Engineer: The site on this J domain-containing protein from a Myxococcales bacterium mixes long, positively charged side chains with exposed hydrophobic ones. How does a 78-residue minibinder satisfy both?

The target sequence is: MSADWRTAVLRVAQRLDQLNYFQLLNLKQDASGTEIRGGFRRLAQHYHPDRLGGMDDPELHQAVSAIYRRITEAYSTLRNPITKAAYIEGLEGGELRLDTGKVRSRSLARKKAEEPGKTEAGKRHYQAALAALEKGDLRAAKSEIRSALLFERDEPGFQALLKRIESG

The starting binder is: SESLYELVNRLHSEVLAEIKNAPSRKMGLLYAGDYRSLAAHSEIAVSEDKELSEAEKRAIRRLMRGFDKTFNKLEAAL

Here is the predicted structure of the unmutated complex.
């Protein structure tokens, strides 16, 4: 273990609360999913706790652990399109870390407030289409949204979802 | 904007084409299930529509019977 590595680790640990997730992973904000995964893998190997090799250095162990936890948090956030979008929104407001409680609450509230449809049947089929999409079942999603349209053929949210599914 | 007649015509035709062009028997059976669901919901939608005349309802139901005959032939060939 080189003294240069120890010094770099301690410096990064002292600045963890001053870095956004892209900066932490040494990525540009427009990084692809492949680049995000590669950045995480390089840093996870670089800061892997096994590199400490049984050293009796509590400050270094704490620093490595803190960095490893933060790069894992960054990767978990950026690899998921929903949490990545929420993170970028919060980053524009100066938040360097994702507040998962706010994301969950805001996503649920937006979903309820923006639910398309006025009939029970239309809304039920639309929600079933969304559930099928979450499972990656495009055939089932298309079938459900077609049924939603039978009850509310002019509903823009239903039309838009069908067009998205058909173009994907 | 599409009328309910035009929507039923388009959606039923699309699912029948998916059955006809299915890449396997397994996929064809899944699409057949999709058609059965669509046909059941089309009948409910026609029955519950408060703006359709009785002549319009009869026209849509006649259209659906024609598609059902085509469906029966396609399903039997799976």
């Amino acid at each position: 273990m080189s003294a240069d590595w120890r010094t770099a680790v301690l410096r990064v640990a002292q600045r963890l609360d001053q870095l956004n997730y892209f900066q932490l992973l040494n990525l540009k904000q427009d990084a692809s999913g492949t680049e995000i995964r590669g950045g995480f893998r390089r840093l996870a190997q670089h800061y892997h706790p096994d590199r400490l090799g049984g050293m009796d250095d509590p400050e270094l162990h704490q620093a490595v652990s803190a960095i490893y936890r933060r790069i894992t948090e960054a990767y978990s956030t950026l690899r998921n399109p929903i949490t990545k979008a929420a993170y970028i929104e919060g980053l524009e407001g100066g938040e360097l870390r994702l507040d998962t409680g706010k994301v969950r609450s805001r996503s649920l509230a937006r979903k309820k407030a923006e639910e398309p449809g006025k009939t029970e049947a239309g809304k039920r089929h639309y929600q079933a289409a969304l559930a099928a999409l979450e499972k990656g079942d495009l055939r089932a999603a298309k079938s459900e949204i077609r049924s939603a349209l039978l009850f509310e053929r002019d509903e823009p949210g239903f039309q838009a979802l069908l067009k998205r599914i058909e173009s994907g | 904007s599409e009328s309910l007649y035009e929507l039923v015509n388009r959606l039923h035709s699309e699912v029948l084409a998916e059955i006809k062009n299915a890449p396997s028997r397994k996929m064809g059976l899944l699409y057949a299930g999709d058609y059965r669901s669509l046909a059941a919901h089309s009948e409910i939608a026609v029955s519950e529509d408060k703006e359709l005349s009785e002549a319009e309802k009869r026209a849509i139901r006649r259209l659906m019977r024609g598609f059902d005959k085509t469906f029966n032939k396609l399903e039997a060939a799976l």

Analyst: All structures and binding effects here are computed predictions, not measurements. The starting model lays two helices against the site. Binder Glu14, Glu18, Asp34 and Asp49 pair with the target's basic residues, while leucines and other nonpolar side chains cover target Leu149, Leu150 and Phe151. Each round mutates the best binder so far, the parent, and is compared with it.

Engineer: What does p.Glu18Asp do in the binder's first helix?

Analyst: The ranking is essentially unchanged. Glu18 forms salt bridges with target Lys142 and Arg146, whereas aspartate, a methylene shorter, reaches only Arg146. The Lys142 pairing therefore looks dispensable, but nothing is gained and the parent stays.

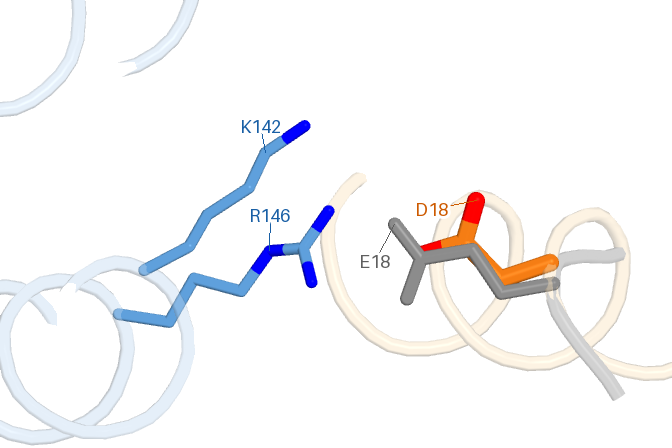
The p.Glu18Asp mutation beside target Lys142 and Arg146, with the old side chain gray, the new one orange and target residues blue. In every panel, a dashed line is a polar contact in that particular model; the discussion ignores those that don't recur across predictions.

Engineer: And p.Ser3Asp, in the binder's N-terminal loop?

Analyst: It ranks far lower. Ser3 only grazes target Arg153, and although a carboxylate might seem a natural partner for arginine, the variant has no reliable predicted pose. So faint an original contact doesn't explain the loss.

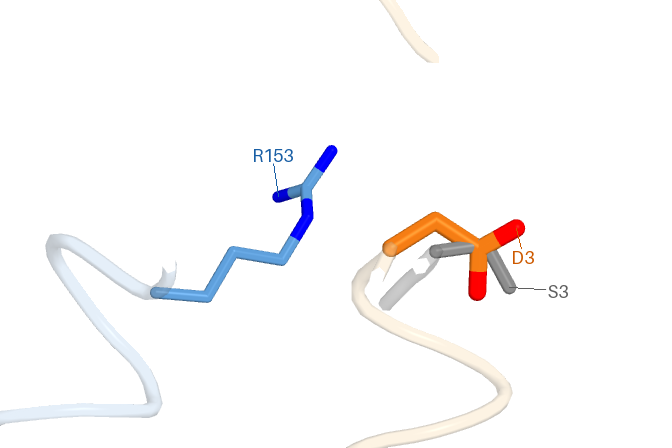
The p.Ser3Asp variant laid onto the parent's pose, near target Arg153.

Engineer: How about p.Val15Glu in the first helix?

Analyst: That is computed to be strongly unfavorable. Binder Val15 rests against target Arg146, and with glutamate the complex cannot be modelled with confidence. Arginine offers a hydrocarbon stem as well as a charge, and Glu14 and Glu18 already pair with this one. Another acid may crowd them while removing a snug nonpolar contact.

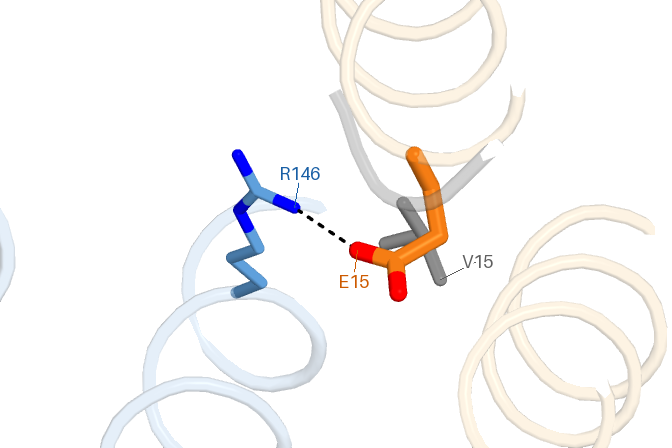
The p.Val15Glu mutation with target Arg146.

Engineer: What happens with p.Val15Ile + p.Gly33Ser?

Analyst: Predicted binding is much weaker. Binder Ile15 still lies against target Arg146, and position 33, in the second helix, has no consistent target contact as either glycine or serine. However, the pose shifts and binder Ser42 loses its contact with target Leu150. Added bulk at either position could be responsible, so the blame can't be assigned.

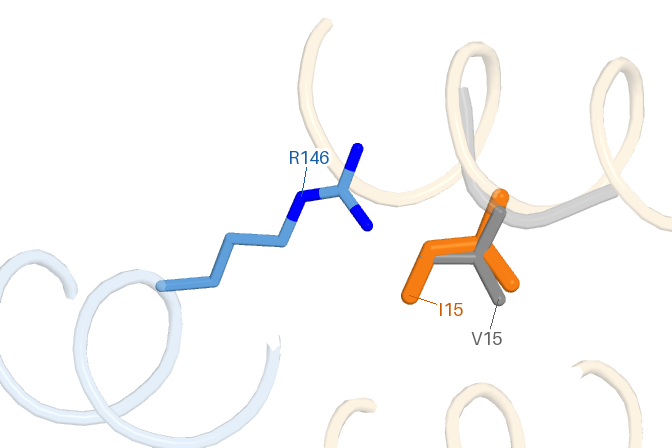
The p.Val15Ile mutation from this pair, with target Arg146.

Engineer: What about p.Asp49Gln, in the loop after the binder's second helix?

Analyst: It ranks higher and becomes the parent. Asp49 makes a salt bridge with target Arg153, while neutral glutamine merely brushes that residue. The lost bridge doesn't account for an improvement, though an exposed ion pair can be worth little because both partners must give up water to form it.

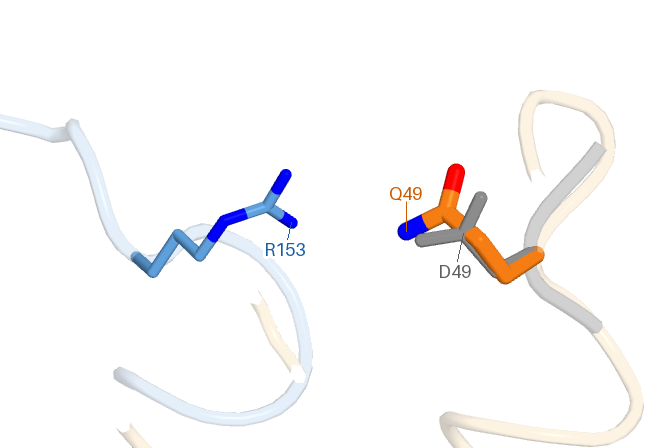
The p.Asp49Gln mutation near target Arg153.

Engineer: On that parent, how does p.Ser3Glu + p.Glu18Asp fare?

Analyst: The pair is computed to be very unfavorable. Binder Glu3 hardly reaches target Arg153, much like serine, and Asp18 again keeps Arg146 while losing Lys142. Since p.Glu18Asp alone made little difference on the earlier parent, suspicion falls on position 3, though the two mutations could also interact.

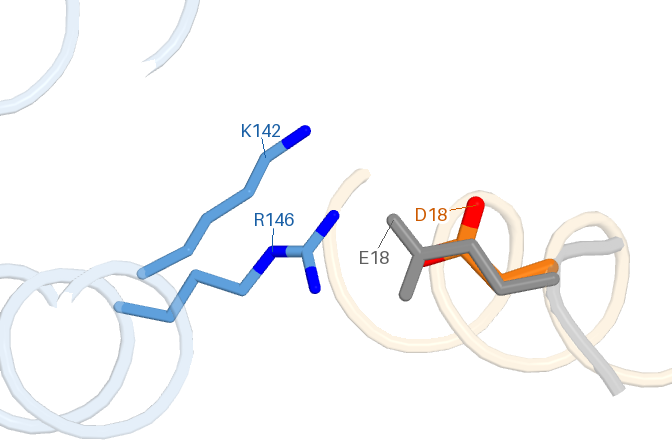
The p.Glu18Asp mutation from this pair, with target Lys142 and Arg146.

Engineer: And an uncharged replacement, p.Ser3Val?

Analyst: It ranks far below the parent. Valine has the same marginal contact with target Arg153, so the contacts offer no explanation. Both acidic and nonpolar replacements have now fared poorly, which may mean that serine matters to the binder's own shape where its first helix begins.

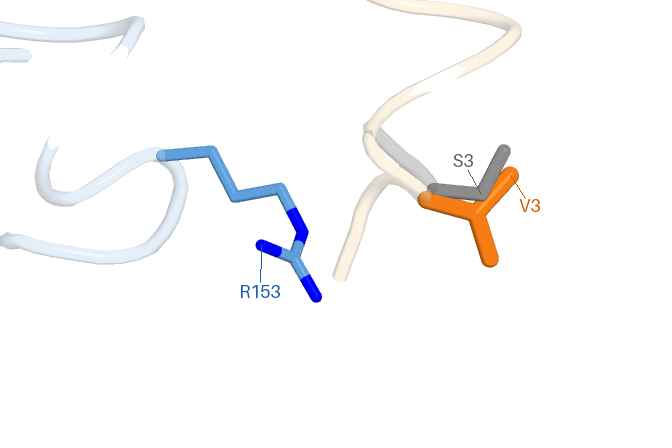
The p.Ser3Val mutation near target Arg153.

Engineer: What does p.Leu38Trp do in the second helix?

Analyst: It greatly weakens predicted binding. Binder Leu38 sits against target Leu150 in the middle of the interface, and tryptophan leaves no dependable pose. Both side chains are hydrophobic, so the likely problem is shape: a broad, rigid indole may not fit where leucine does.

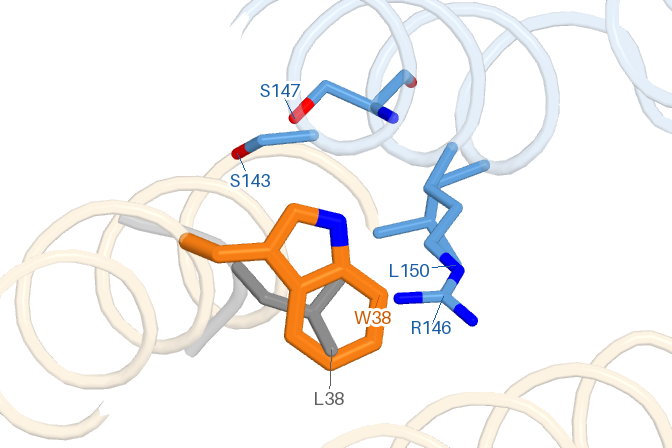
The p.Leu38Trp mutation among target Ser143, Arg146, Ser147 and Leu150.

Engineer: One helical turn earlier, what about p.Asp34Leu?

Analyst: That ranks much lower. Binder Asp34 touches target Arg139 and Ser143 and forms a salt bridge with the arginine. With leucine, the binder's placement becomes uncertain. Binder Leu30 and Tyr31 already lie against Arg139, so the aspartate probably supplies the countercharge that this partly covered arginine needs.

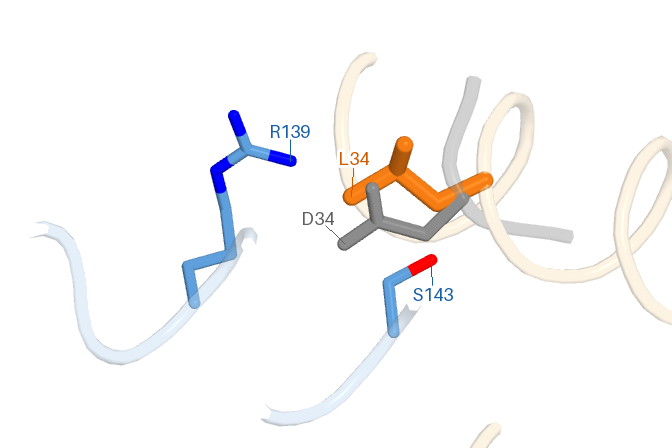
The p.Asp34Leu variant laid onto the parent's pose, with target Arg139 and Ser143.

Engineer: How does p.Ser3Thr + p.His41Arg come out?

Analyst: The combination is computed to be highly unfavorable. Binder His41, in the second helix, contacts target His125, Ser147 and Phe151 and hydrogen-bonds to Ser147, while Ser3 just skims Arg153. The variant yields no trustworthy pose. A long, cationic arginine could suit this spot poorly, but position 3 has been sensitive on its own, so either mutation might be the cause.

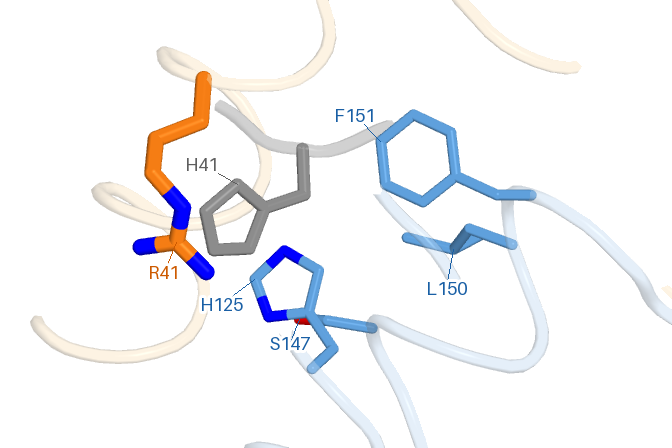
The p.His41Arg mutation, with the variant laid onto the parent's pose, near target His125, Ser147, Leu150 and Phe151.

Engineer: And p.Ala40Lys + p.His41Asn, side by side in that helix?

Analyst: Predicted binding is stronger, and both mutations pass into the new parent. Binder Asn41 gives up the contact with target His125 but keeps the hydrogen bond to Ser147 and still lies against Ser147 and Phe151. A compact amide may do histidine's polar job in less space. Position 40 has no lasting target contact before or after, though lysine could help through solubility or interactions within the binder. Neither mutation can be credited alone.

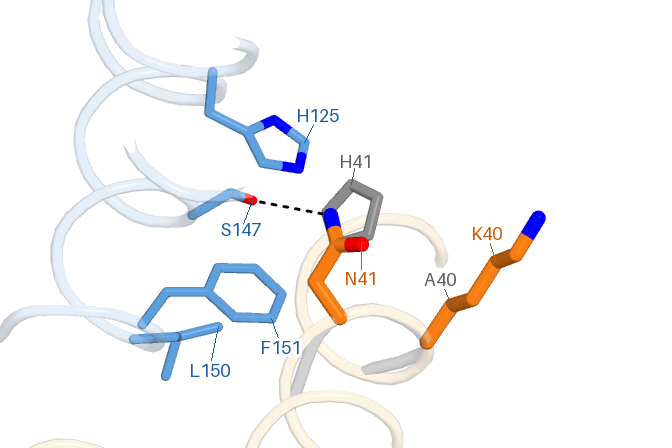
The p.Ala40Lys + p.His41Asn mutations, with target His125, Ser147, Leu150 and Phe151.

Engineer: Back in the first helix, what is the effect of p.Glu14Gly?

Analyst: It ranks far lower. Binder Glu14 forms a salt bridge with target Arg146 but also sits near the like charge of target Glu166. Glycine holds no stable contact with the target, and the binder adopts a different pose. Any relief from repulsion seems outweighed by the lost bridge, by glycine's tendency to loosen a helix, or by both.

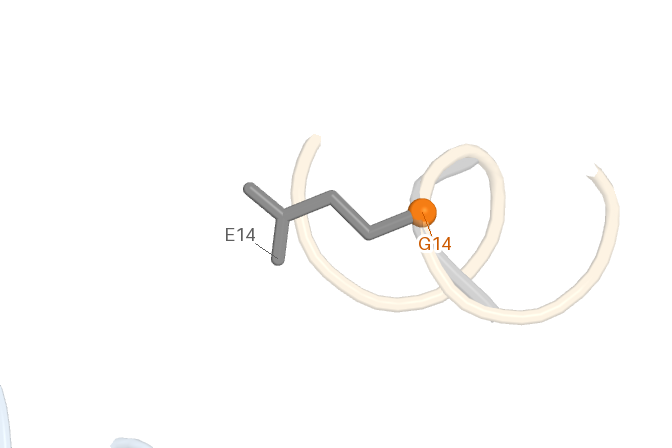
The p.Glu14Gly mutation with the old binder laid onto the new pose, where no target residue is close enough to be drawn.

Engineer: What does p.Asn41Tyr do?

Analyst: It makes predicted binding much weaker. The binder's tyrosine regains contact with target His125 and still touches Ser147 and Phe151, but the hydrogen bond to Ser147 disappears. Histidine and asparagine both make that bond, which suggests that a well-placed polar group matters more here than extra aromatic surface.

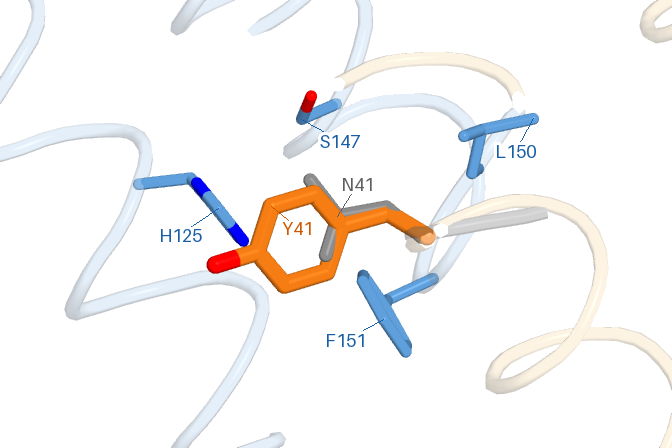
The p.Asn41Tyr mutation with target His125, Ser147, Leu150 and Phe151.

Engineer: How about p.Leu11Trp in the first helix?

Analyst: That is computed to be strongly unfavorable. Binder Leu11 nestles against target Arg146 and Leu150, and the tryptophan variant has no convincing pose. As at position 38, the ring system is probably too large for a space that leucine fills well.

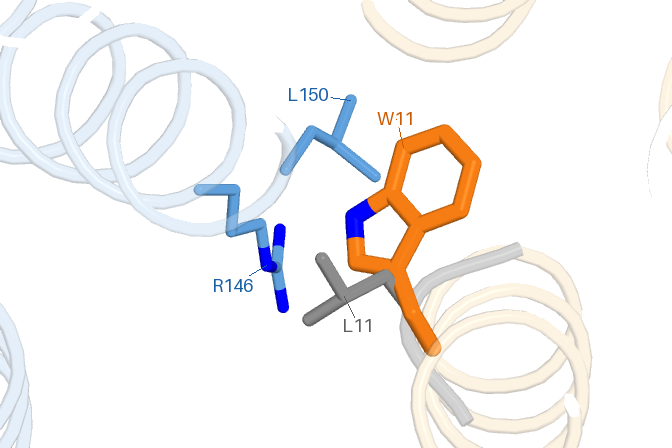
The p.Leu11Trp variant laid onto the parent's pose, with target Arg146 and Leu150.

Engineer: And p.Leu11Arg at the same position?

Analyst: It falls far down the ranking, with no binding arrangement predicted reliably. Arginine would replace leucine's contacts by putting a positive charge beside target Arg146 and nonpolar Leu150. Taken with tryptophan, this suggests that the position needs both moderate size and hydrophobicity.

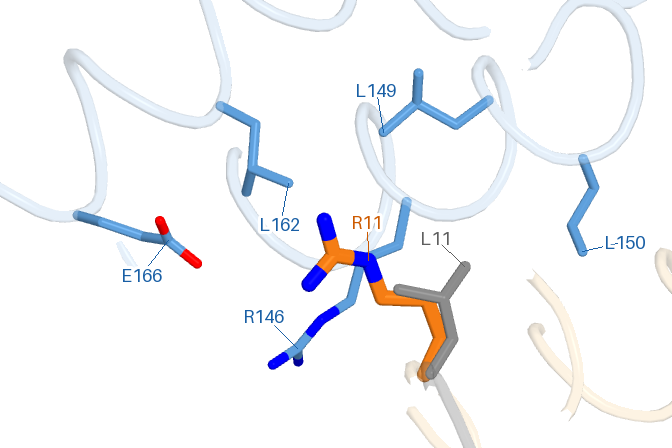
The p.Leu11Arg variant laid onto the parent's pose, with target Arg146, Leu149, Leu150, Leu162 and Glu166.

Engineer: What happens with p.Leu30Ile + p.Ile44Phe in the second helix?

Analyst: Predicted binding is far weaker. Leu30 lies against target Arg139, which isoleucine scarcely reaches, while Phe44 keeps the contact that Ile44 has with target Phe151. Elsewhere, binder Asp34 loses touch with target Ser143, and binder Asn41 with Phe151. Reshaping both ends of the helix may disturb how it sits, but the individual effects can't be separated.

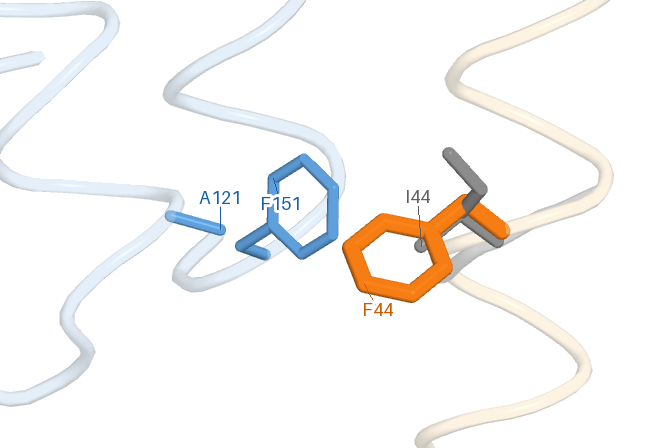
The p.Ile44Phe mutation from this pair, with target Ala121 and Phe151.

Engineer: Which design is best overall?

Analyst: The one carrying p.Ala40Lys + p.His41Asn + p.Asp49Gln. It ranks far higher than the starting binder, and its interface is predicted with confidence.

Its sequence is: SESLYELVNRLHSEVLAEIKNAPSRKMGLLYAGDYRSLAKNSEIAVSEQKELSEAEKRAIRRLMRGFDKTFNKLEAAL

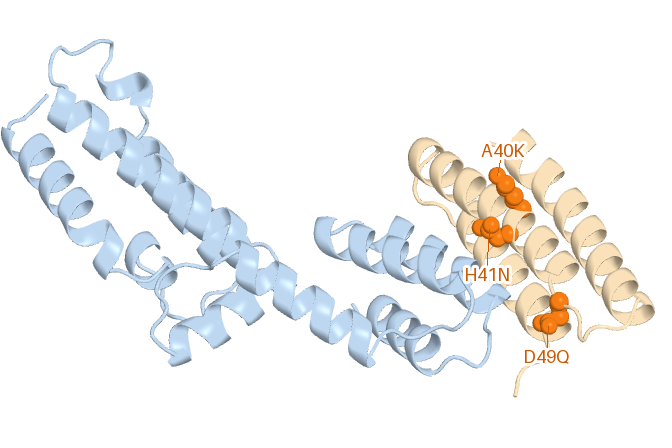
The whole final complex, with the target pale blue, the binder pale orange and the side chains that differ from the start as orange spheres.

Engineer: So what does this target want from a binder?

Analyst: The predictions favor a closely fitted, mostly aliphatic cover over target Leu149, Leu150 and Phe151, built from binder Leu7, Leu11, Leu38, Ile44 and Ala45, with small Ser42 alongside. Around it, they favor acids paired with arginines: Asp34 with target Arg139, and Glu14 and an acid at 18 with Arg146. Binder Leu30, Tyr31 and Val15 pack against those same arginines.

At binder position 41, they favor a compact polar side chain that hydrogen-bonds to target Ser147, and the best design pairs asparagine there with Lys40. Target Arg153 is met by Leu7 and the backbone of binder Glu2, and neutral glutamine is preferred to aspartate at 49.

They disfavor bulky aromatics at binder positions 11, 38 and 41, arginine at 11, glutamate at 15, and stripping the acid from 14 or 34. Ser3 is best left in place, even though its contacts don't reveal why.